# Mutating a nanobody against a DUF924 domain-containing protein

The binder covers a patch of helices and loops, mostly near the C-terminus of the target, a DUF924 domain-containing protein from Woeseiaceae. This surface mixes histidines and charged side chains with small nonpolar ones. All structures and outcomes here are computed, drawn from predicted interfaces rather than measurements.

Target sequence: MNETTAADVLKFWFDDIEKVRWFKSDPDFDRELEERFGALLAAARNGELTDWCETASGYLALIIVLDQFSRNIFRGRADAFAADDQALQLTLDGIDKGIDEELTLEQRSFFYLPLRHAEDLVMQQLGLRKTRELNAAGYGSDKYALNHLQLIERFGRFPHRNRVLGRADTIEEAQYLADGSAGF

Starting nanobody (VHH): QVQLVESGGGLVQAGDSLRLSCAASGLTFDDYIMGWFRQAPGREREFVASILSSGSSFYGTDSVKGRFAISRDNAKNTMYLQMNSLKPEDTAVYYCAAKEYYGEGRAFVYWGQGTQVTVSS

Structure prediction before any mutation:
């Protein structure tokens, strides 16, 4: 198999695609990612790419594969979240080792996304703190991080994941999901 | 390609009933929260009602609650809005809309072309 490198992942994600595609639901983009990176994601999930953690760039690339590519490739299925704990552990270990401090502000924002994706209040609080460090340095806003934290404070979990994870909605969660008049 | 097509609109008298339908294609219907919105001329679009795949429903204002009933038939990929005791202030273009259940955003992202409902006094 031709070996996809961490540099290939970062070039694709930060240079080759329009940034609007990062968080957009797009079936054509999802198919492109699966065709190009599906085998890489499987290898990452199986622990076959731990040597990528020898550099900050490789560390970040591995987190993006586990956290972001999962969401594109497995959109609408429980498997989209199956590598979240693995990505989160990489983020936590990387913070402890100062790996995030070697990255650009934009790169760091992806390095910290596993915190925002965790159904855990302590992780959400850390994620908000890290986001605000980026904001103080001039990058981004805390709007999404604060919204995710508030959902975990209110529900203990993300209601939008209930169906794909086979979890029954509470009455309060159903009202939240169904409300067409609500903003953020 | 996702398509939402409304039908059942028309001209009726105050006090009449109408039933709107929305046929959906190009999506896995059970994975979507479906909704009805309306827009009167010169006004902002207004949320009317929504319904989860489970059948749980939510209504936008007290003025429609009790008069309107949203339902869905997942086997037919169709959502309905039964509108009873219609009033002239219900006159609007009614839109079918859909949003992904598992999406993190709260916005409805797919929209139909709309069907006109006109209620004369």
């Amino acid at each position: 198999m031709n070996e996809t490198t961490a540099a290939d992942v970062l070039k694709f994600w930060f240079d080759d695609i329009e940034k609007v595609r990062w968080f957009k639901s797009d079936p054509d983009f999802d198919r492109e990612l699966e065709e190009r990176f599906g085998a890489l994601l499987a290898a990452a999930r199986n622990g076959e790419l731990t040597d990528w953690c020898e550099t900050a760039s490789g560390y970040l690339a591995l987190i993006i594969v586990l956290d972001q590519f999962s969401r594109n490739i497995f959109r609408g299925r429980a498997d989209a979240f199956a590598a979240d704990d693995q990505a989160l552990q990489l983020t936590l270990d990387g913070i402890d080792k100062g790996i995030d401090e070697e990255l650009t502000l934009e790169q760091r924002s992806f390095f910290y996304l596993p915190l925002r994706h965790a159904e855990d209040l302590v992780m959400q609080q850390l994620g908000l703190r890290k986001t605000r460090e980026l904001n103080a340095a001039g990058y981004g806003s805390d709007k999404y991080a604060l919204n995710h934290l508030q959902l975990i404070e209110r529900f203990g979990r993300f209601p939008h994941r209930n169906r794909v994870l086979g979890r029954a909605d509470t009455i309060e969660e159903a009202q939240y999901l169904a409300d067409g008049s609500a903003g953020f | 390609q996702v398509q939402l097509v409304e039908s059942g609109g028309g001209l009726v008298q105050a006090g009449d009933s109408l039933r709107l339908s929305c046929a959906a294609s190009g999506l896995t219907f059970d994975d979507y929260i479906m909704g009805w919105f309306r827009q009167a001329p010169g006004r902002e679009r207004e949320f009317v009602a929504s319904i989860l795949s489970s059948g749980s429903s939510f209504y936008g204002t007290d003025s429609v609650k009790g008069r309107f009933a949203i339902s869905r038939d997942n086997a037919k990929n169709t959502m309905y809005l039964q509108m009873n005791s219609l009033k002239p202030e219900d006159t609007a273009v009614y839109y079918c809309a859909a949003k992904e259940y598992y999406g993190e955003g709260r916005a409805f992202v797919y929209w139909g072309q709309g069907t006109q409902v006109t209620v004369s006094s």

Numbering is sequential along each chain, with no antibody scheme. Each step mutates the binder and is compared with the reference, the best design so far.

## Step 1: Asp31Glu and Tyr102Trp

Asp31Glu in CDR1 and Tyr102Trp in CDR3 give a poorer predicted binder. Asp31 forms a salt bridge with target Arg163, which the longer Glu31 only grazes, leaving binder Asp30 to form one instead. Trp102 keeps the tyrosine's packing on target Gly76 and Val164 but loses Arg75. Either mutation could be responsible.

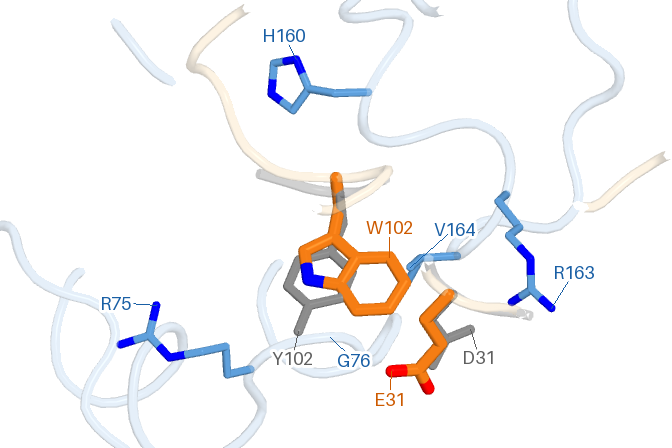
Asp31Glu and Tyr102Trp near target Arg75, Gly76, Arg163 and Val164, with old side chains gray, new ones orange and target residues blue. Each close-up shows one of several predicted models, with close polar atoms joined by dashes; a bond that most other predictions lack is treated as absent in the text.

## Step 2: Phe58Gly

With Phe58Gly in CDR2, predicted binding is stronger. The ring rests on target Ala178, which glycine hardly reaches, and binder Lys99 loses its hydrogen bond to the backbone of target Leu177. Lost contacts do not explain a gain, though the ring may crowd the site. This design becomes the reference.

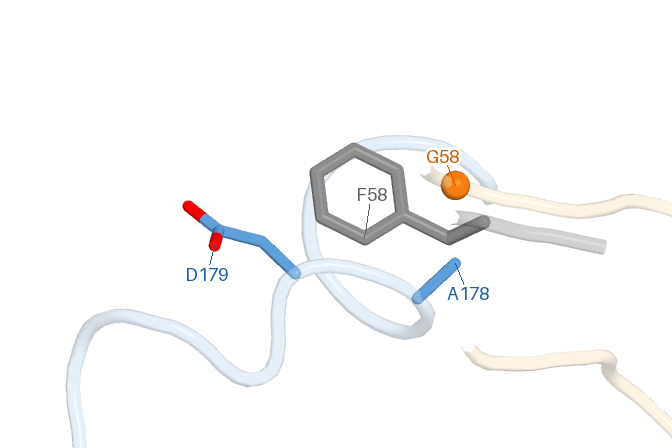
Phe58Gly beside target Ala178 and Asp179.

## Step 3: Leu52Arg and Arg106Ser

Leu52Arg in CDR2 and Arg106Ser in CDR3 make the design far less likely to bind, by the model. In the reference, Leu52 lies against target Ala174, Leu177 and Ala178, and Arg106 against Tyr176. The variant has no reliable placement. A charge would suit that nonpolar patch poorly, but the two effects cannot be separated.

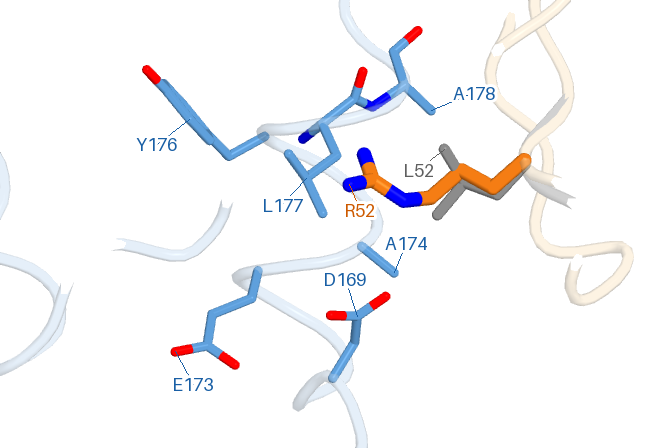
Leu52Arg, laid onto the earlier pose, near target Ala174, Leu177 and Ala178.

## Step 4: Asp31Glu and Tyr102Phe

Predicted binding is weaker with Asp31Glu and Tyr102Phe. Glu31 again loses the salt bridge to target Arg163, while Phe102 keeps the packing on Arg75 and adds Gly76. The extra length of glutamate is the likelier cause, although it is not tested alone.

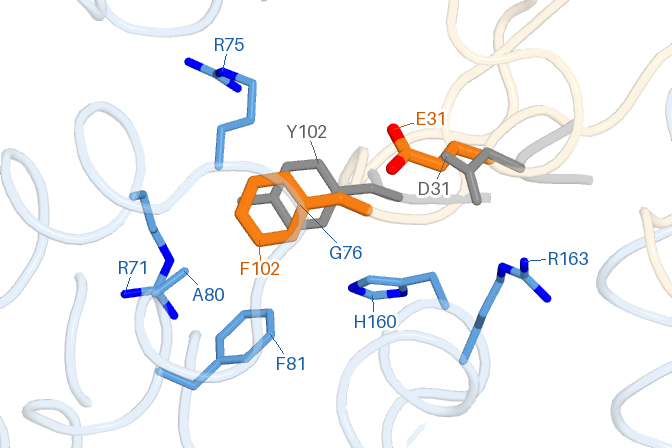
Asp31Glu and Tyr102Phe with target Arg75, Gly76 and Arg163.

## Step 5: Gly58Phe and Arg106Leu

Combining Gly58Phe with Arg106Leu yields a much poorer predicted binder. The restored ring contacts target Ala174, Gln175 and Ala178, and Leu106 still leans on Tyr176. Reversing step 2 probably accounts for some of the drop. Leucine may add to it by removing a positive charge near target Asp179.

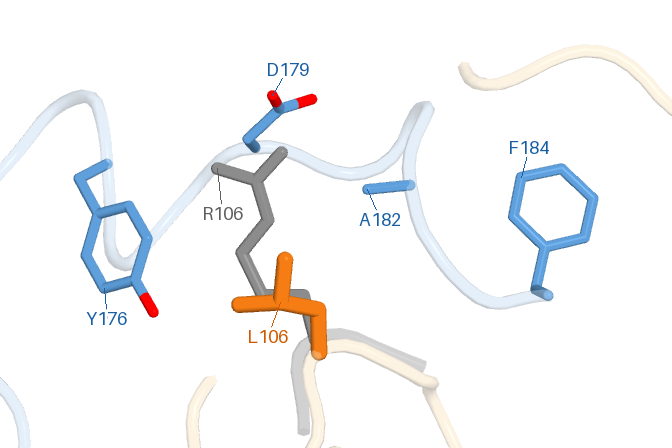
Arg106Leu among target Tyr176, Asp179 and Phe184.

## Step 6: Glu104His

Glu104His in CDR3 weakens predicted binding. The glutamate hydrogen bonds to target His148 and sits against both His148 and His160, whereas histidine only brushes His117 and Phe184. A carboxylate appears to be the better partner for these target histidines.

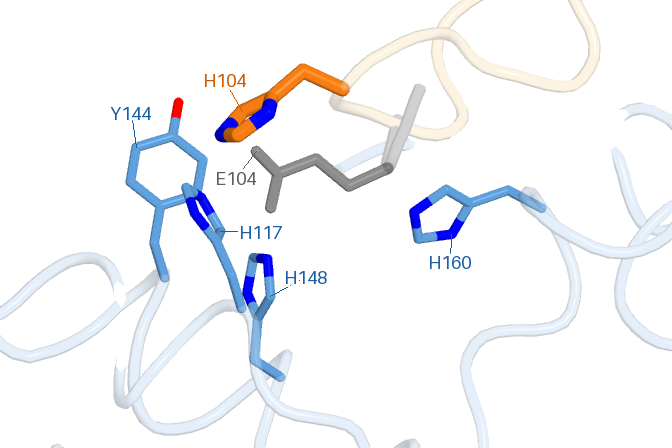
Glu104His near target His117, His148 and His160.

## Step 7: Arg106Phe

Predicted binding is much weaker with Arg106Phe alone. The side chain leaves target Tyr176 and settles against His160 and Phe184. Nonpolar packing seems unable to replace arginine's reach, charge and hydrogen-bond donors, consistent with step 5.

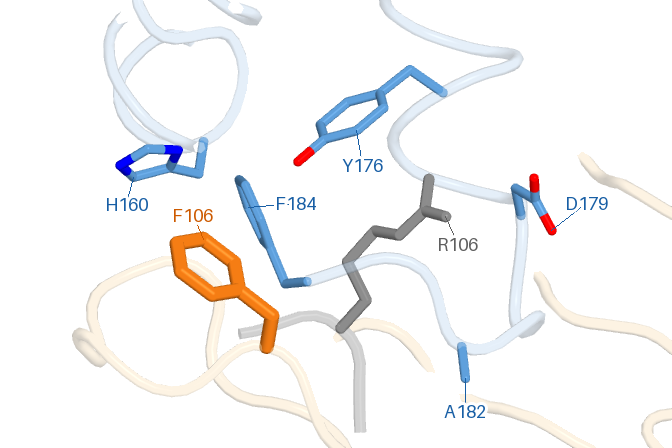
Arg106Phe with target His160, Tyr176 and Phe184.

## Step 8: Glu104Pro

The Glu104Pro variant is less likely to bind, by the model. Proline gives up the hydrogen bond to target His148 and the packing on His160. Binder Arg106 gains hydrogen bonds to target Tyr176, but these apparently do not make up for the missing carboxylate.

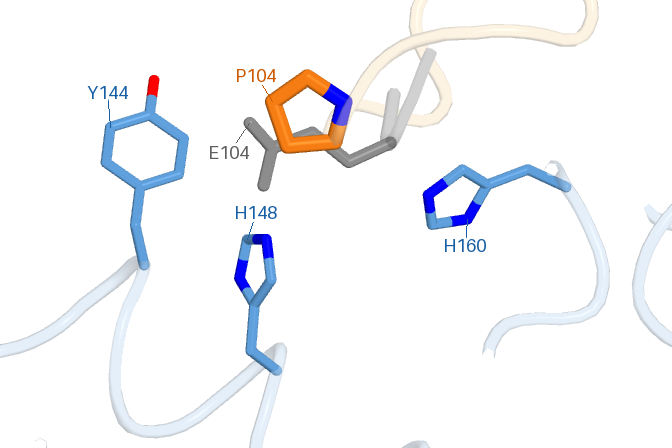
Glu104Pro beside target His148 and His160.

## Step 9: Gly103Ala

Gly103Ala in CDR3 produces a better predicted binder. Both residues only skim target His160, but binder Tyr101 now packs against that histidine. Alanine restricts backbone motion, so it may steady the loop. The mutation joins Gly58 in the reference.

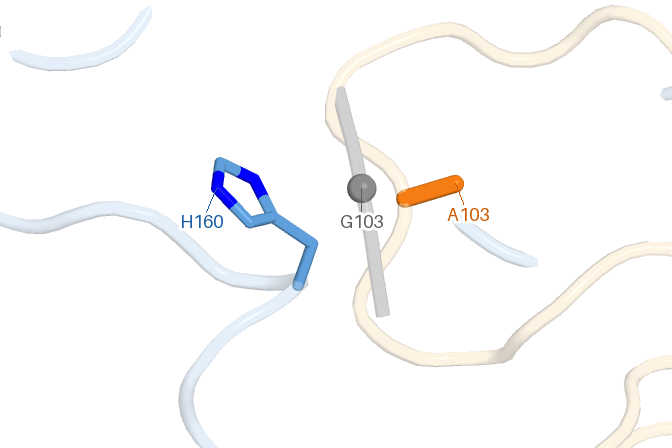
Gly103Ala next to target His160.

## Step 10: Tyr102Arg

After Tyr102Arg, predicted binding is far weaker. The tyrosine lies on target Arg75 and Gly76, while arginine makes only glancing contact with Phe23 and His160. Hydrogen bonds from binder Tyr101 to target Asp169 and from binder Glu104 to target His148 also disappear. Losing the ring, perhaps with repulsion from Arg75, seems to unseat CDR3.

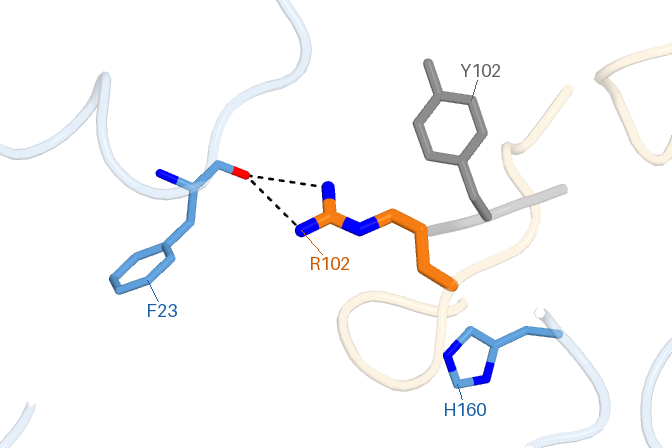
Tyr102Arg near target Phe23 and His160, with the old binder laid onto the new pose.

## Step 11: Glu100Ser

Glu100Ser in CDR3 makes a much poorer predicted binder. Glu100 has only marginal contact with target Ser25, and serine has no consistent partner. So small a change does not explain the drop; the glutamate may help shape the loop.

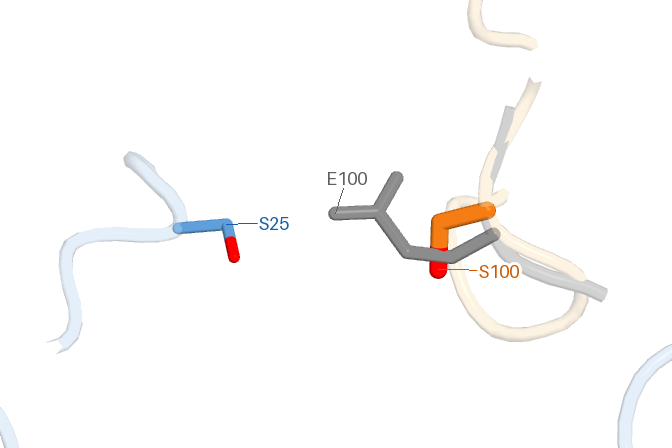
Glu100Ser near target Ser25.

## Step 12: Lys99Ser

With Lys99Ser in CDR3, the design is far less likely to bind, by the model. Lys99 scarcely meets target Leu177, yet the variant cannot be placed with confidence. Direct contacts offer no explanation, which suggests a structural role at the loop's base.

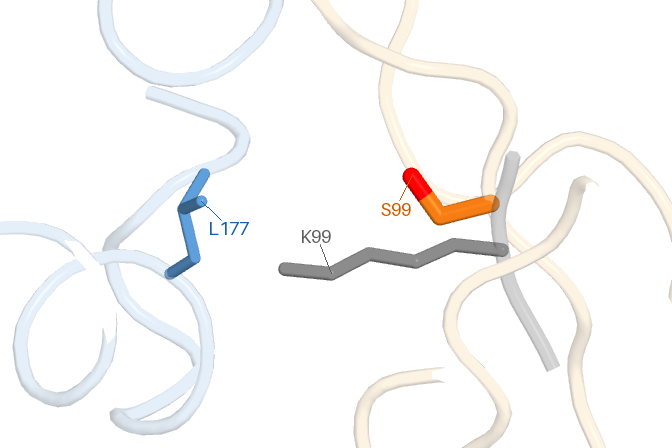
Lys99Ser near target Leu177.

## Step 13: Asp30Ser and Glu104Asp

Asp30Ser in CDR1 and Glu104Asp together leave predicted binding much weaker. Ser30 keeps the backbone hydrogen bond to target Arg163, but Asp104 loses the bond to His148, probably because it is too short. Binder Ser53 and Tyr101 also lose their hydrogen bonds to target Arg163 and Asp169, respectively. Neither mutation is isolated.

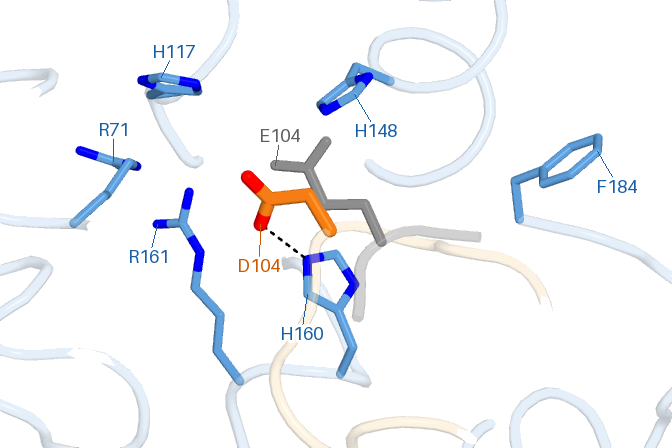
Glu104Asp with target His148, His160 and Phe184.

## Step 14: Tyr102Phe and Gly105Ala

Predicted binding is essentially unchanged by Tyr102Phe and Gly105Ala, both in CDR3, so the reference stays. Phe102 retains target Arg75 and Gly76 and adds Val164, while position 105 has no stable partner before or after. Unless the mutations offset each other, the tyrosine hydroxyl is dispensable, which points further to Asp31Glu in step 4.

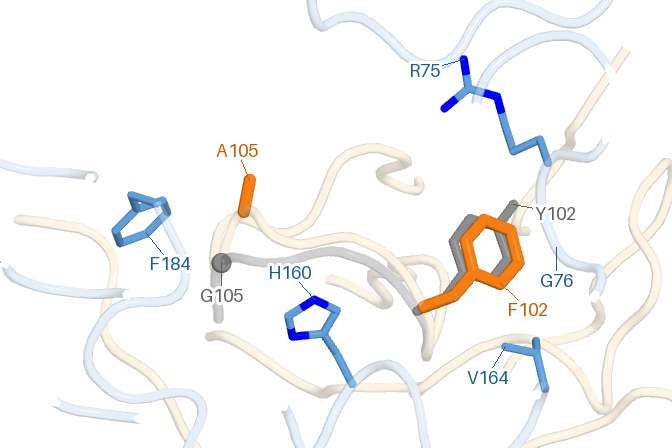
Tyr102Phe and Gly105Ala with target Arg75, Gly76 and Val164.

## Step 15: Ser57Ile and Ala107Gln

Ser57Ile in CDR2 and Ala107Gln in CDR3 strengthen predicted binding. Position 57 stays at the fringe of target Ala178. Gln107 packs against target Gly183, which alanine hardly reaches, and binder Arg106 gains a hydrogen bond to the backbone of target Phe184. A closer hold on the target's C-terminus is a plausible cause, but the credit cannot be divided. Both mutations enter the reference.

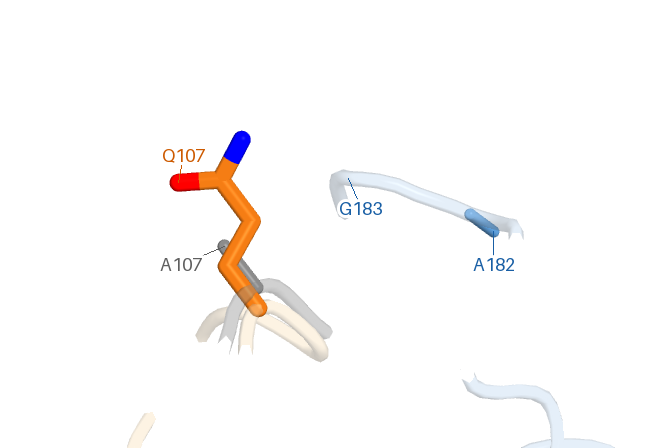
Ala107Gln beside target Ala182 and Gly183.

## Step 16: Leu52Trp

The Leu52Trp variant is a far poorer predicted binder. Leucine fits against target Ala174, Leu177 and Ala178, whereas tryptophan leaves the complex with no dependable pose. The indole is probably too bulky, as arginine may have been in step 3.

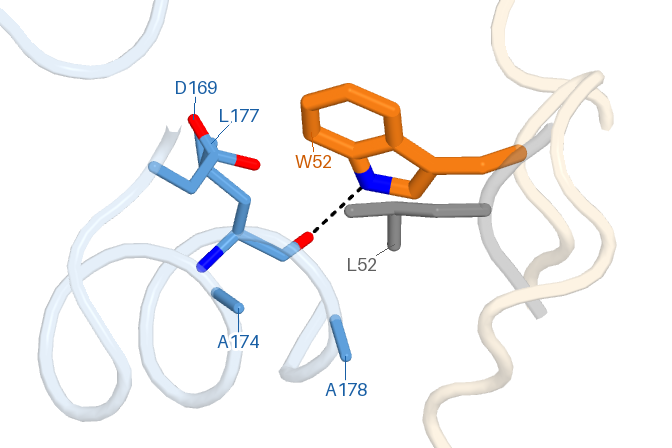
Leu52Trp near target Ala174, Leu177 and Ala178.

## Step 17: Asp30Ser and Tyr102Ser

Asp30Ser with Tyr102Ser is much less likely to bind, by the model. Ser30 loses the backbone hydrogen bond to target Arg163, and Ser102 leaves Arg75 and Gly76. The binder shifts, bringing its framework residues Phe37 and Arg45 onto target Phe184, while its Ser53 and Tyr101 lose their hydrogen bonds. Loss of the ring fits step 10, though Asp30Ser may contribute.

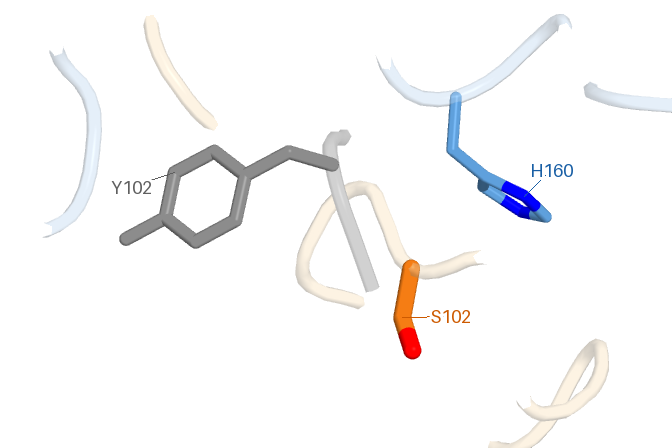
Tyr102Ser near target His160, with the old binder laid onto the new pose.

## The final design

The best design comes from step 15 and carries Ser57Ile, Phe58Gly, Gly103Ala and Ala107Gln. It is a far better predicted binder than the start, and its interface is modelled with confidence.

Final sequence: QVQLVESGGGLVQAGDSLRLSCAASGLTFDDYIMGWFRQAPGREREFVASILSSGSIGYGTDSVKGRFAISRDNAKNTMYLQMNSLKPEDTAVYYCAAKEYYAEGRQFVYWGQGTQVTVSS

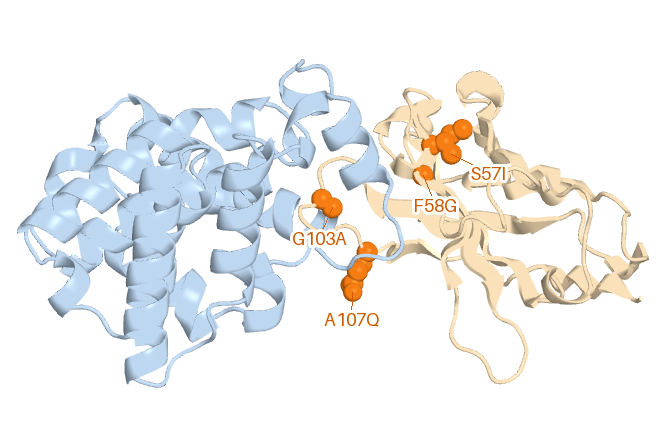
The final complex, with the target pale blue, the binder pale orange and side chains that differ from the start as orange spheres.

## What the target wants from a binder

The predictions favor polar partners around target Arg163: the binder's Asp31, Ser53 and Asp30 backbone. On the target's nonpolar Ala174, Leu177 and Ala178, they favor a medium-sized leucine at binder position 52, with glycine rather than phenylalanine nearby at 58.

In CDR3, they favor tyrosine or probably phenylalanine at 102 against target Arg75 and Gly76, alanine at 103, and glutamate at 104 to reach target His148. Arginine at 106 engages target Tyr176, Asp179 and the C-terminal backbone, and Gln107 is favored as a pair with Ile57. Binder Tyr101 spans target His160, Arg163, Asp169 and Leu177, while binder Ile33, Phe47 and Ser50 add further contacts, but none of these is tested by mutation.

The predictions argue against bulky residues at 52, nonaromatic ones at 102, replacing Glu104 or Arg106, and probably lengthening Asp31. They also disfavor serine in place of Lys99 or Glu100, even though those side chains make little contact with the target.